# Reshaping a minibinder against a Collinsella carbohydrate kinase

An exposed strand edge beside nonpolar helix surfaces poses a double problem: a binder must satisfy backbone hydrogen bonds while fitting its side chains against an uneven, oily patch. Here a 64-residue minibinder faced such a site on the carbohydrate kinase PfkB domain-containing protein from Collinsella. All structures and outcomes were computed, not measured.

Target sequence: MPISFDFSDDSTDEYFEQIAPFVTYAFMPMGDASLEDIKSKLEWVKALGPQIVCASRGSKGSVAYDGENFYEQGIKPVAPEDLKDAMAAGDSLLTAFLVTYLSKQKAGEGGADAIRESLDFAASFAAETCKVEGSWGHPLVYEN

Starting binder: QEPLVVFLGPNRFRVLYYDDKGRLVVRDYTRKELRDLGIPLPERFLRLIDRSRGLPYDNFPPPN

Predicted complex (target, then binder):
């Protein structure tokens, strides 16, 4: 059973060591960290077992690592007056990435292009979701 | 194709699975709902997340 896990910002190194061996797709918030520190953290967590590790950076977007490449993705612009729910945008980023990436894997698509395209789609979806209050809590269905 | 389980919190699990029409479905469940559906999460994983979150190992009400 593949597991995706969103580590909290107060997760200790010991907690990562205990949980990450069960995790296929690991997510963690690192909005206050430098890119250098993010890359070091992602390398460390990747080595614990996950196939893909991703740091969310708030207004700076996200960074993913697959063991070979780092993938930096910026946010998609949203006018400040349109920003309604930044918390829902974070949840939407994680889910939209997984939906897109799993669909690509089912289709036999993988590697760097699949990850880049999935991150790009996730950023677009998160931007649209943050314009609507109270998103999530309902099932979503995606066509293959 | 195995379902993917996304841990979002102690009692919030997002499951990604393909329905009988090949569509990818995204739906949130509680831990009790996952247990009732027979979705197998590793027991050791569940114990670790409960301890690190300050929750007891058997935090959910027992089934009737």
């Amino acid at each position: 059973m593949p597991i995706s896990f969103d580590f909290s910002d107060d997760s200790t190194d010991e907690y990562f060591e205990q949980i990450a061996p069960f995790v296929t797709y690991a997510f963690m918030p690192m909005g206050d960290a430098s890119l250098e520190d993010i890359k070091s953290k992602l390398e460390w967590v990747k080595a614990l077992g996950p196939q893909i590790v991703c740091a969310s950076r708030g207004s700076k977007g996200s960074v993913a690592y697959d063991g070979e490449n780092f993938y930096e993705q910026g946010i998609k612009p949203v006018a400040p007056e349109d920003l309604k729910d930044a918390m829902a945008a974070g949840d939407s980023l994680l889910t939209a990435f997984l939906v897109t990436y799993l669909s690509k894997q089912k289709a036999g698509e993988g590697g760097a292009d699949a990850i880049r395209e999935s991150l790009d789609f996730a950023a677009s979806f998160a931007a649209e979701t943050c314009k609507v209050e109270g998103s999530w809590g309902h099932p979503l269905v995606y066509e293959n | 194709q195995e379902p993917l389980v996304v841990f979002l919190g102690p009692n919030r699990f997002r499951v990604l699975y393909y329905d009988d029409k090949g569509r990818l479905v995204v739906r949130d469940y509680t831990r009790k709902e996952l247990r009732d559906l027979g979705i197998p999460l590793p027991e050791r994983f569940l114990r670790l997340i409960d301890r690190s979150r300050g929750l007891p190992y058997d935090n959910f009400p027992p089934p009737n």

The binder's first strand paired with the target's N-terminal strand, its second crossed the target helix bearing T95 and L102, and its third followed target L140 to Y142. Its second helix covered target F5, Y15, I19 and F22. Each round was compared with the parent, the best design up to that point.

## Round 1: S52N+R53Y

The model estimated that S52N+R53Y boosted binding. In the binder's second helix, S52 had hydrogen-bonded to target Y15, whereas asparagine simply rested against it. Neither residue at binder position 53 made a lasting target contact, so the contacts left the gain unexplained. This variant became the parent.

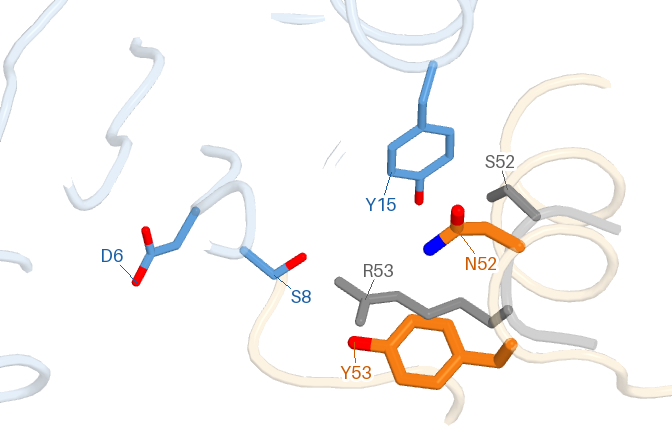
S52N+R53Y near target D6, S8 and Y15, with old side chains in gray, new ones in orange and target residues in blue. Only one of the repeated predictions is pictured each time, with dashes for its possible hydrogen bonds; only those that persist from model to model count as bonds in the text.

## Round 2: R14A+I49P

For R14A+I49P, the predicted verdict was a severely impaired binder, with no reliable placement on the target. Binder R14, on the second strand, had hydrogen-bonded to target T95, while helical I49 had touched target F5. Alanine cannot make that side-chain bond and proline disrupts helices, so either could have been responsible.

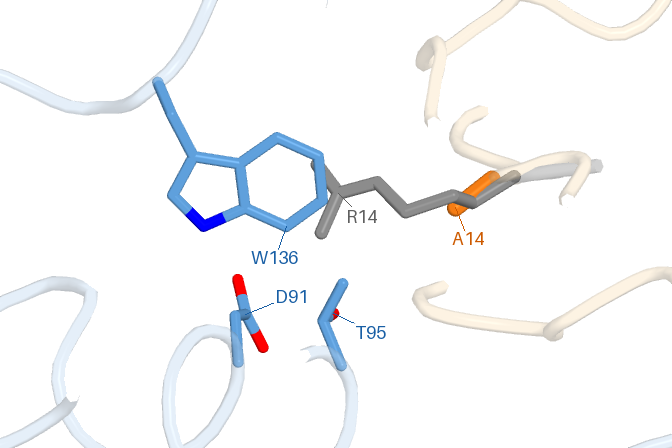
R14A with target D91, T95 and W136.

## Round 3: L24F+D28F+N52L

Owing to L24F+D28F+N52L, the modelled complex weakened. On the binder's third strand, F24 added packing against target Y142 and F28 reached target G137; helical L52 reached target I19. However, binder L16 and Y18 lost their interactions with target L102, suggesting that the added bulk displaced existing contacts.

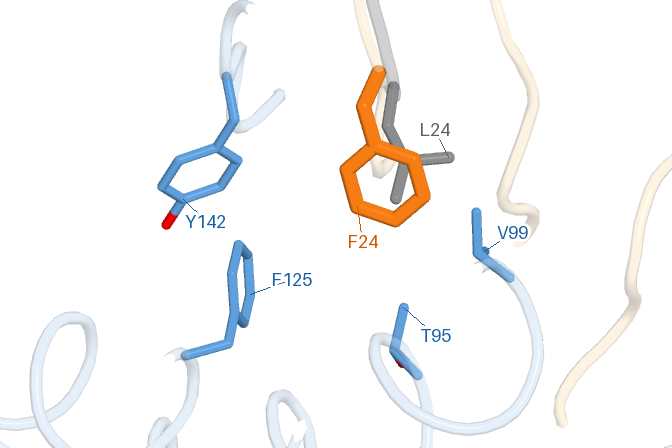
L24F with target T95, V99, F125 and Y142, the old binder superimposed on the new pose.

## Round 4: Y18F+R44W+I49V

Predicted engagement of the target by Y18F+R44W+I49V waned sharply. Without its hydroxyl, binder residue 18 lost hydrogen bonds to the backbone of target L102 and S103. In the binder's helix, V49 still met target F5 and W44 lay against target I3 and F22, but binder P42 and F45 lost touch with that F22. The large indole may have crowded them away.

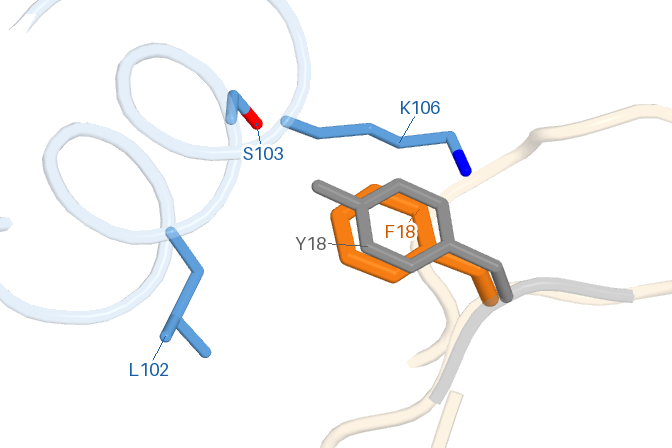
Y18F with target L102, S103 and K106.

## Round 5: L24K+V26Y+F45W

Relative to the parent, L24K+V26Y+F45W made a far poorer predicted binder, whose position was uncertain. Binder L24 had covered target V99, V26 had paired with the backbone of target L140, and F45 had nestled among target I3, F5, I19 and F22. A charge beside nonpolar surface, or larger rings in limited space, plausibly spoiled the fit.

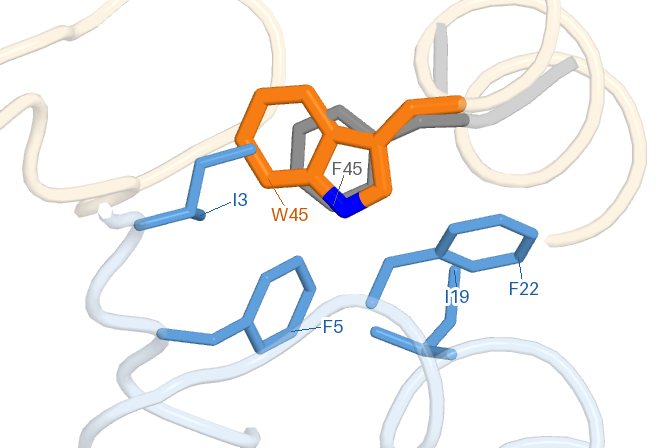
F45W with target I3, F5, I19 and F22.

## Round 6: L24W+F45W

When L24W+F45W went into the binder, predicted affinity fell steeply. Binder W45 kept phenylalanine's partners, and W24 gained packing with target L102 and a hydrogen bond to target S103. Yet binder L16 and Y18 lost interactions with target L102, as in round 3, hinting that a ring at position 24 disturbed its neighbours.

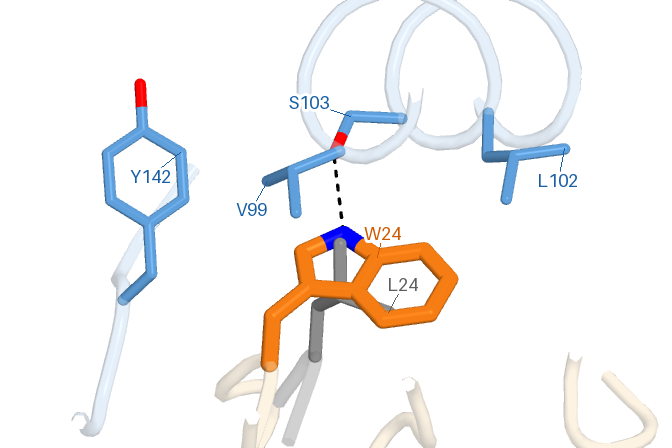
L24W with target V99, L102, S103 and Y142.

## Round 7: Y18F+L24Q+V25E

By the model's estimate, Y18F+L24Q+V25E improved binding. Binder F18 traded tyrosine's hydrogen bonds for nonpolar contact with target L102. Binder Q24 stayed on target V99 but lost its backbone pairing with target Y142, and E25 only grazed the target. The contacts did not clearly explain the gain, although Y18F, also present in round 4, was evidently tolerable here. All three substitutions were carried forward.

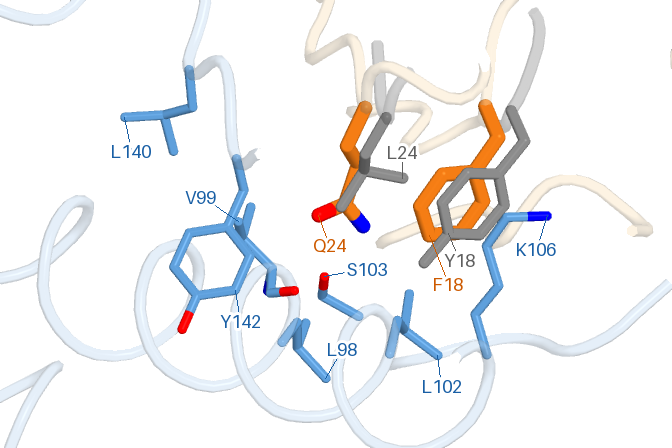
L24Q+Y18F with target V99, L102, S103, K106 and Y142.

## Round 8: V6I+I49D

The computed verdict on V6I+I49D was a greatly impaired binder, without a dependable bound structure. First-strand V6 had contacted target S4 and L98, and binder I49 had covered target F5. Burying aspartate against a phenyl ring would be costly, though the extra bulk at binder position 6 may also have mattered.

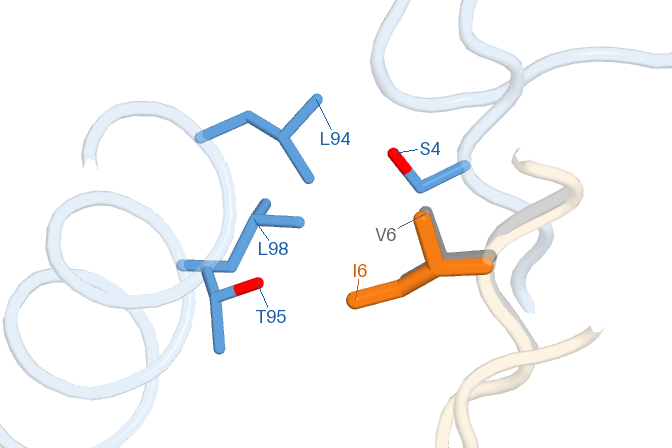
V6I with target S4, L94, T95 and L98.

## Round 9: P3A+F45S+I49T

With P3A+F45S+I49T, the predicted complex weakened greatly and its geometry became uncertain. Binder P3 had been peripheral, whereas F45 and I49 had both pressed against target F5. Small polar replacements probably left that hydrophobic patch poorly covered.

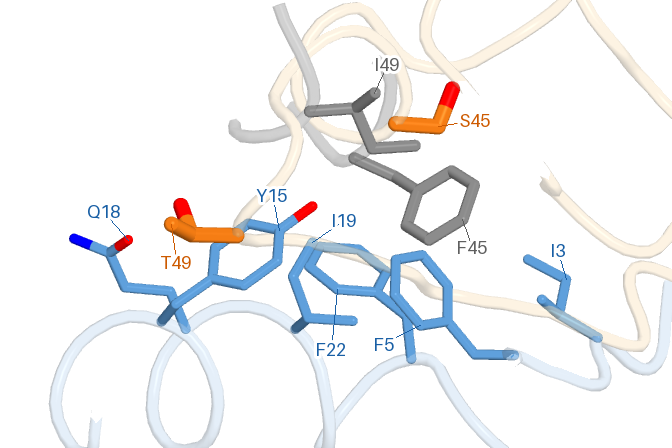
F45S+I49T, overlaid on the earlier design's pose, with target I3, F5, I19 and F22.

## Round 10: F18I+I49Y

Modelled engagement by F18I+I49Y dropped far below the parent's. Binder I18 retained target L102 and K106 and added S103, Y49 still met target F5, and binder D20 gained a salt bridge to target K106. These contacts did not account for the loss.

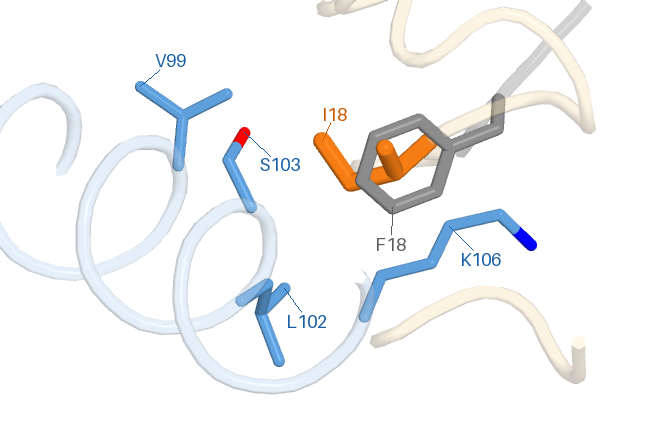
F18I with target V99, L102, S103 and K106.

## Round 11: V5A+F7L+L41W

Against the parent, V5A+F7L+L41W gave a much poorer predicted binder that could not be placed reliably. Binder V5 and F7 had paired with the target's backbone while their side chains covered target M1 and F5; loop residue L41 had touched target I3. Resizing these side chains may have unsettled the strand pairing.

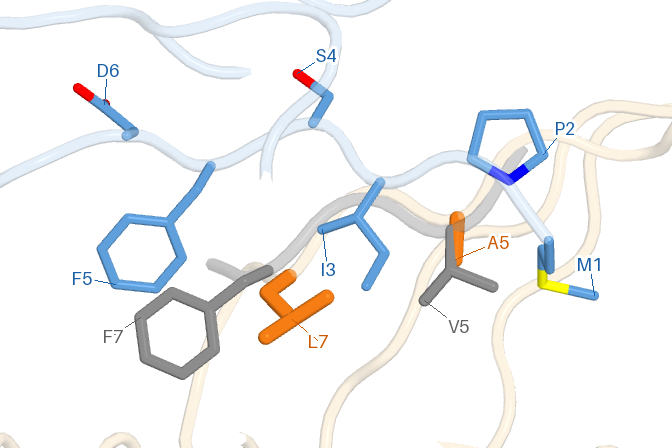
V5A+F7L with target M1 through D6.

## Round 12: P3V+F7Q

Introducing P3V+F7Q lowered expected affinity sharply. Binder Q7 preserved the backbone bonds to target S4 and D6 and still touched target F5, but an amide probably replaced aromatic packing poorly. Alternatively, V3, now against target M1, may have shifted neighbouring binder L4, which lost target I3 and S4.

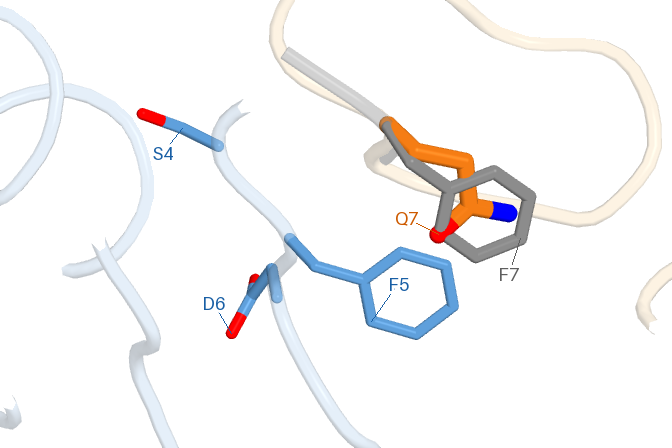
F7Q with target S4, F5 and D6.

## Round 13: F7W+E25I+F45R

The model estimated that F7W+E25I+F45R greatly diminished binding, and it offered no trustworthy arrangement. Binder E25 had contributed little contact, but F7 and F45 had both met target F5. Arginine's charge would suit the nonpolar surroundings of position 45 badly, and tryptophan may have been oversized at position 7.

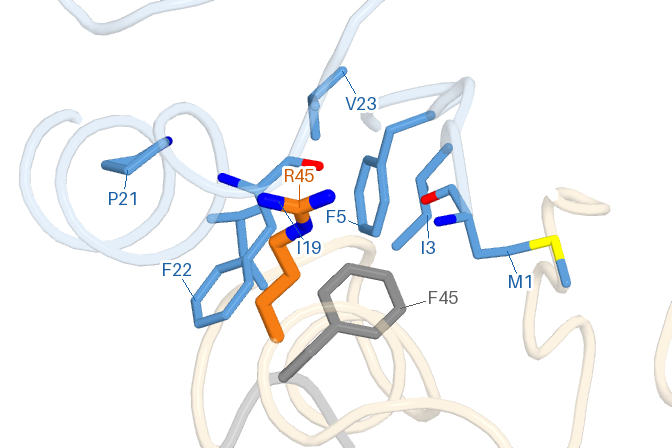
F45R, overlaid on the earlier design's pose, with target I3, F5, I19 and F22.

## Round 14: Q24M+E25V

For Q24M+E25V, the predicted verdict was an improved binder. Binder M24 spanned target V99 and L102 and regained backbone pairing with target Y142, while the restored V25 only brushed target L140. Flexible, nonpolar methionine plausibly filled this space without a ring's crowding, although its effect was not separated from removing the charge at 25. This variant became the parent.

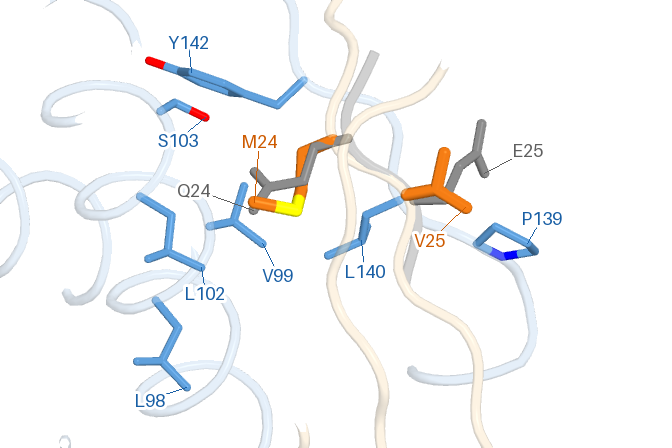
Q24M+E25V with target V99, L102, L140 and Y142.

## Round 15: F7P+N52H+Y57F

Owing to F7P+N52H+Y57F, the computed complex became much weaker. Proline has no backbone NH, and binder P7 lost the hydrogen bonds to target S4 and D6. Binder R12 also lost its salt bridge to target D91. Binder H52 added target F5, F7 and S8, apparently without compensating, while F57 made no stable target contact.

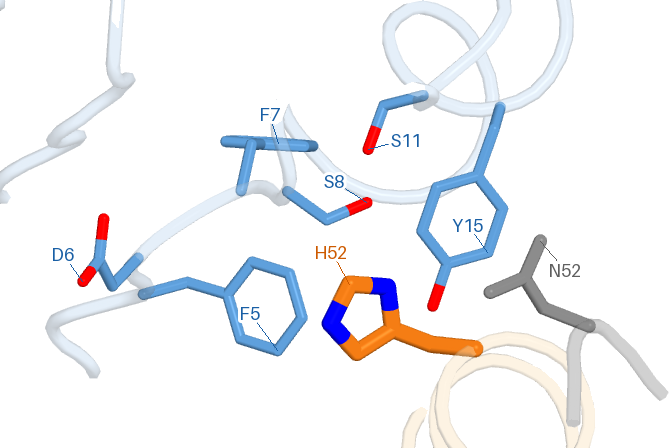
N52H with target F5, F7, S8 and Y15.

## Round 16: L4G+F18M+F45M

Predicted engagement by L4G+F18M+F45M waned greatly. Binder L4 had bridged the target's N-terminal strand and its Y25, L98 and L102; glycine gave up nearly all of this, a likely cost. Binder M18 also left target L102, while M45 kept phenylalanine's partners without its flat ring.

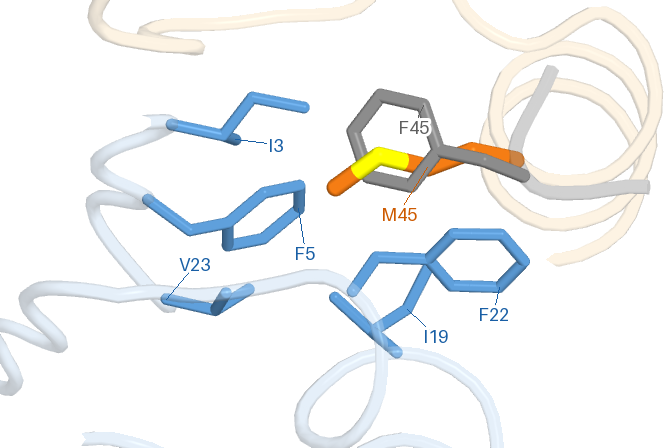
F45M with target I3, F5, I19 and F22.

## Round 17: F7L+R44M

Relative to the parent, F7L+R44M produced a far poorer binder in the model. Binder L7 still touched target F5, and M44 target F22, but position 7 lost its backbone bond to target D6. Binder L8 and R12 lost target L94 and D91, respectively, suggesting that this end of the sheet had loosened.

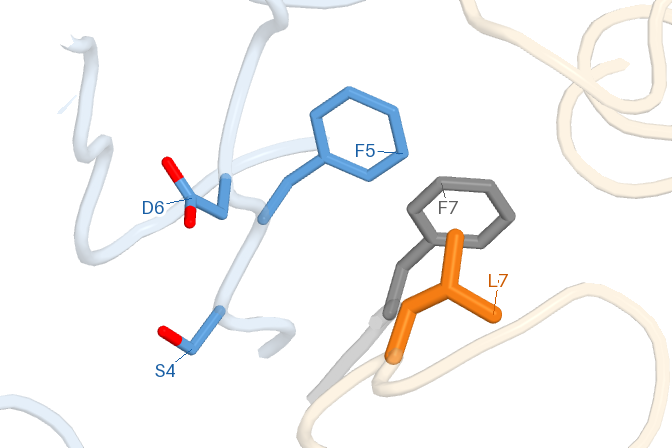
F7L with target S4, F5 and D6.

## Round 18: L4Y+V5A+R44S

When L4Y+V5A+R44S was introduced, computed affinity fell heavily. Binder A5 and S44 kept their predecessors' partners, but Y4 lost target I3, S4 and L98, and binder F7 lost its bond to target D6. Tyrosine perhaps fitted leucine's niche poorly and shifted the strand.

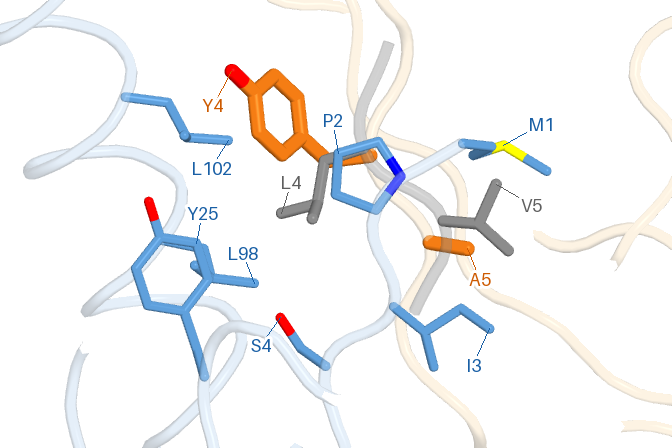
L4Y+V5A with target M1 through S4, Y25, L98 and L102.

## The resulting design: Y18F+L24M+S52N+R53Y

The round 14 variant was the best overall, with a confidently modelled interface and far better predicted binding than the starting binder.

Final sequence: QEPLVVFLGPNRFRVLYFDDKGRMVVRDYTRKELRDLGIPLPERFLRLIDRNYGLPYDNFPPPN

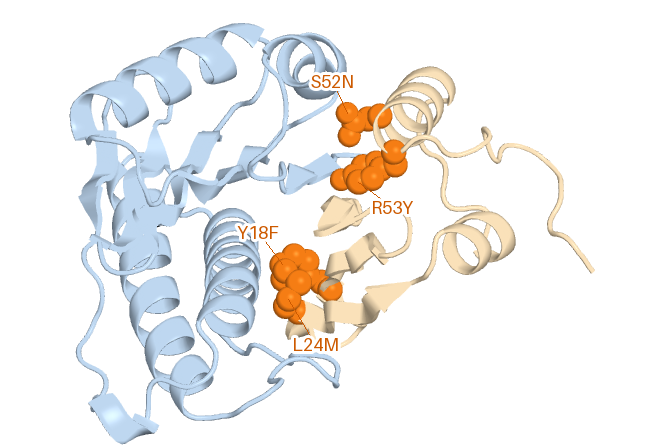
The final complex, with the target in pale blue, the binder in pale orange and side chains that differ from the start as orange spheres.

## What this target wanted from a binder

Because substitutions always came in groups, preferences at individual positions remained inferences. The predictions favored a binder strand paired with target P2, S4 and D6 through V5 and F7, with leucine at position 4 and phenylalanine at 7. They also favored binder F45 and I49 over the hydrophobic patch around target F5. Every variant altering these positions, or binder R44, fared far worse.

Beside target V99 and L102, the favored binder combination was phenylalanine at 18 and a flexible, uncharged side chain at 24, with methionine in the best design. That design also kept binder R12 and R14 as polar partners for target D91 and T95, and N52 against target Y15.

The predictions argued against proline in the binder's paired strand or contacting helix, charged or small polar residues at 45 and 49, and aromatic rings at 24. Extra contacts were a poor guide when they came at the expense of existing packing or strand pairing.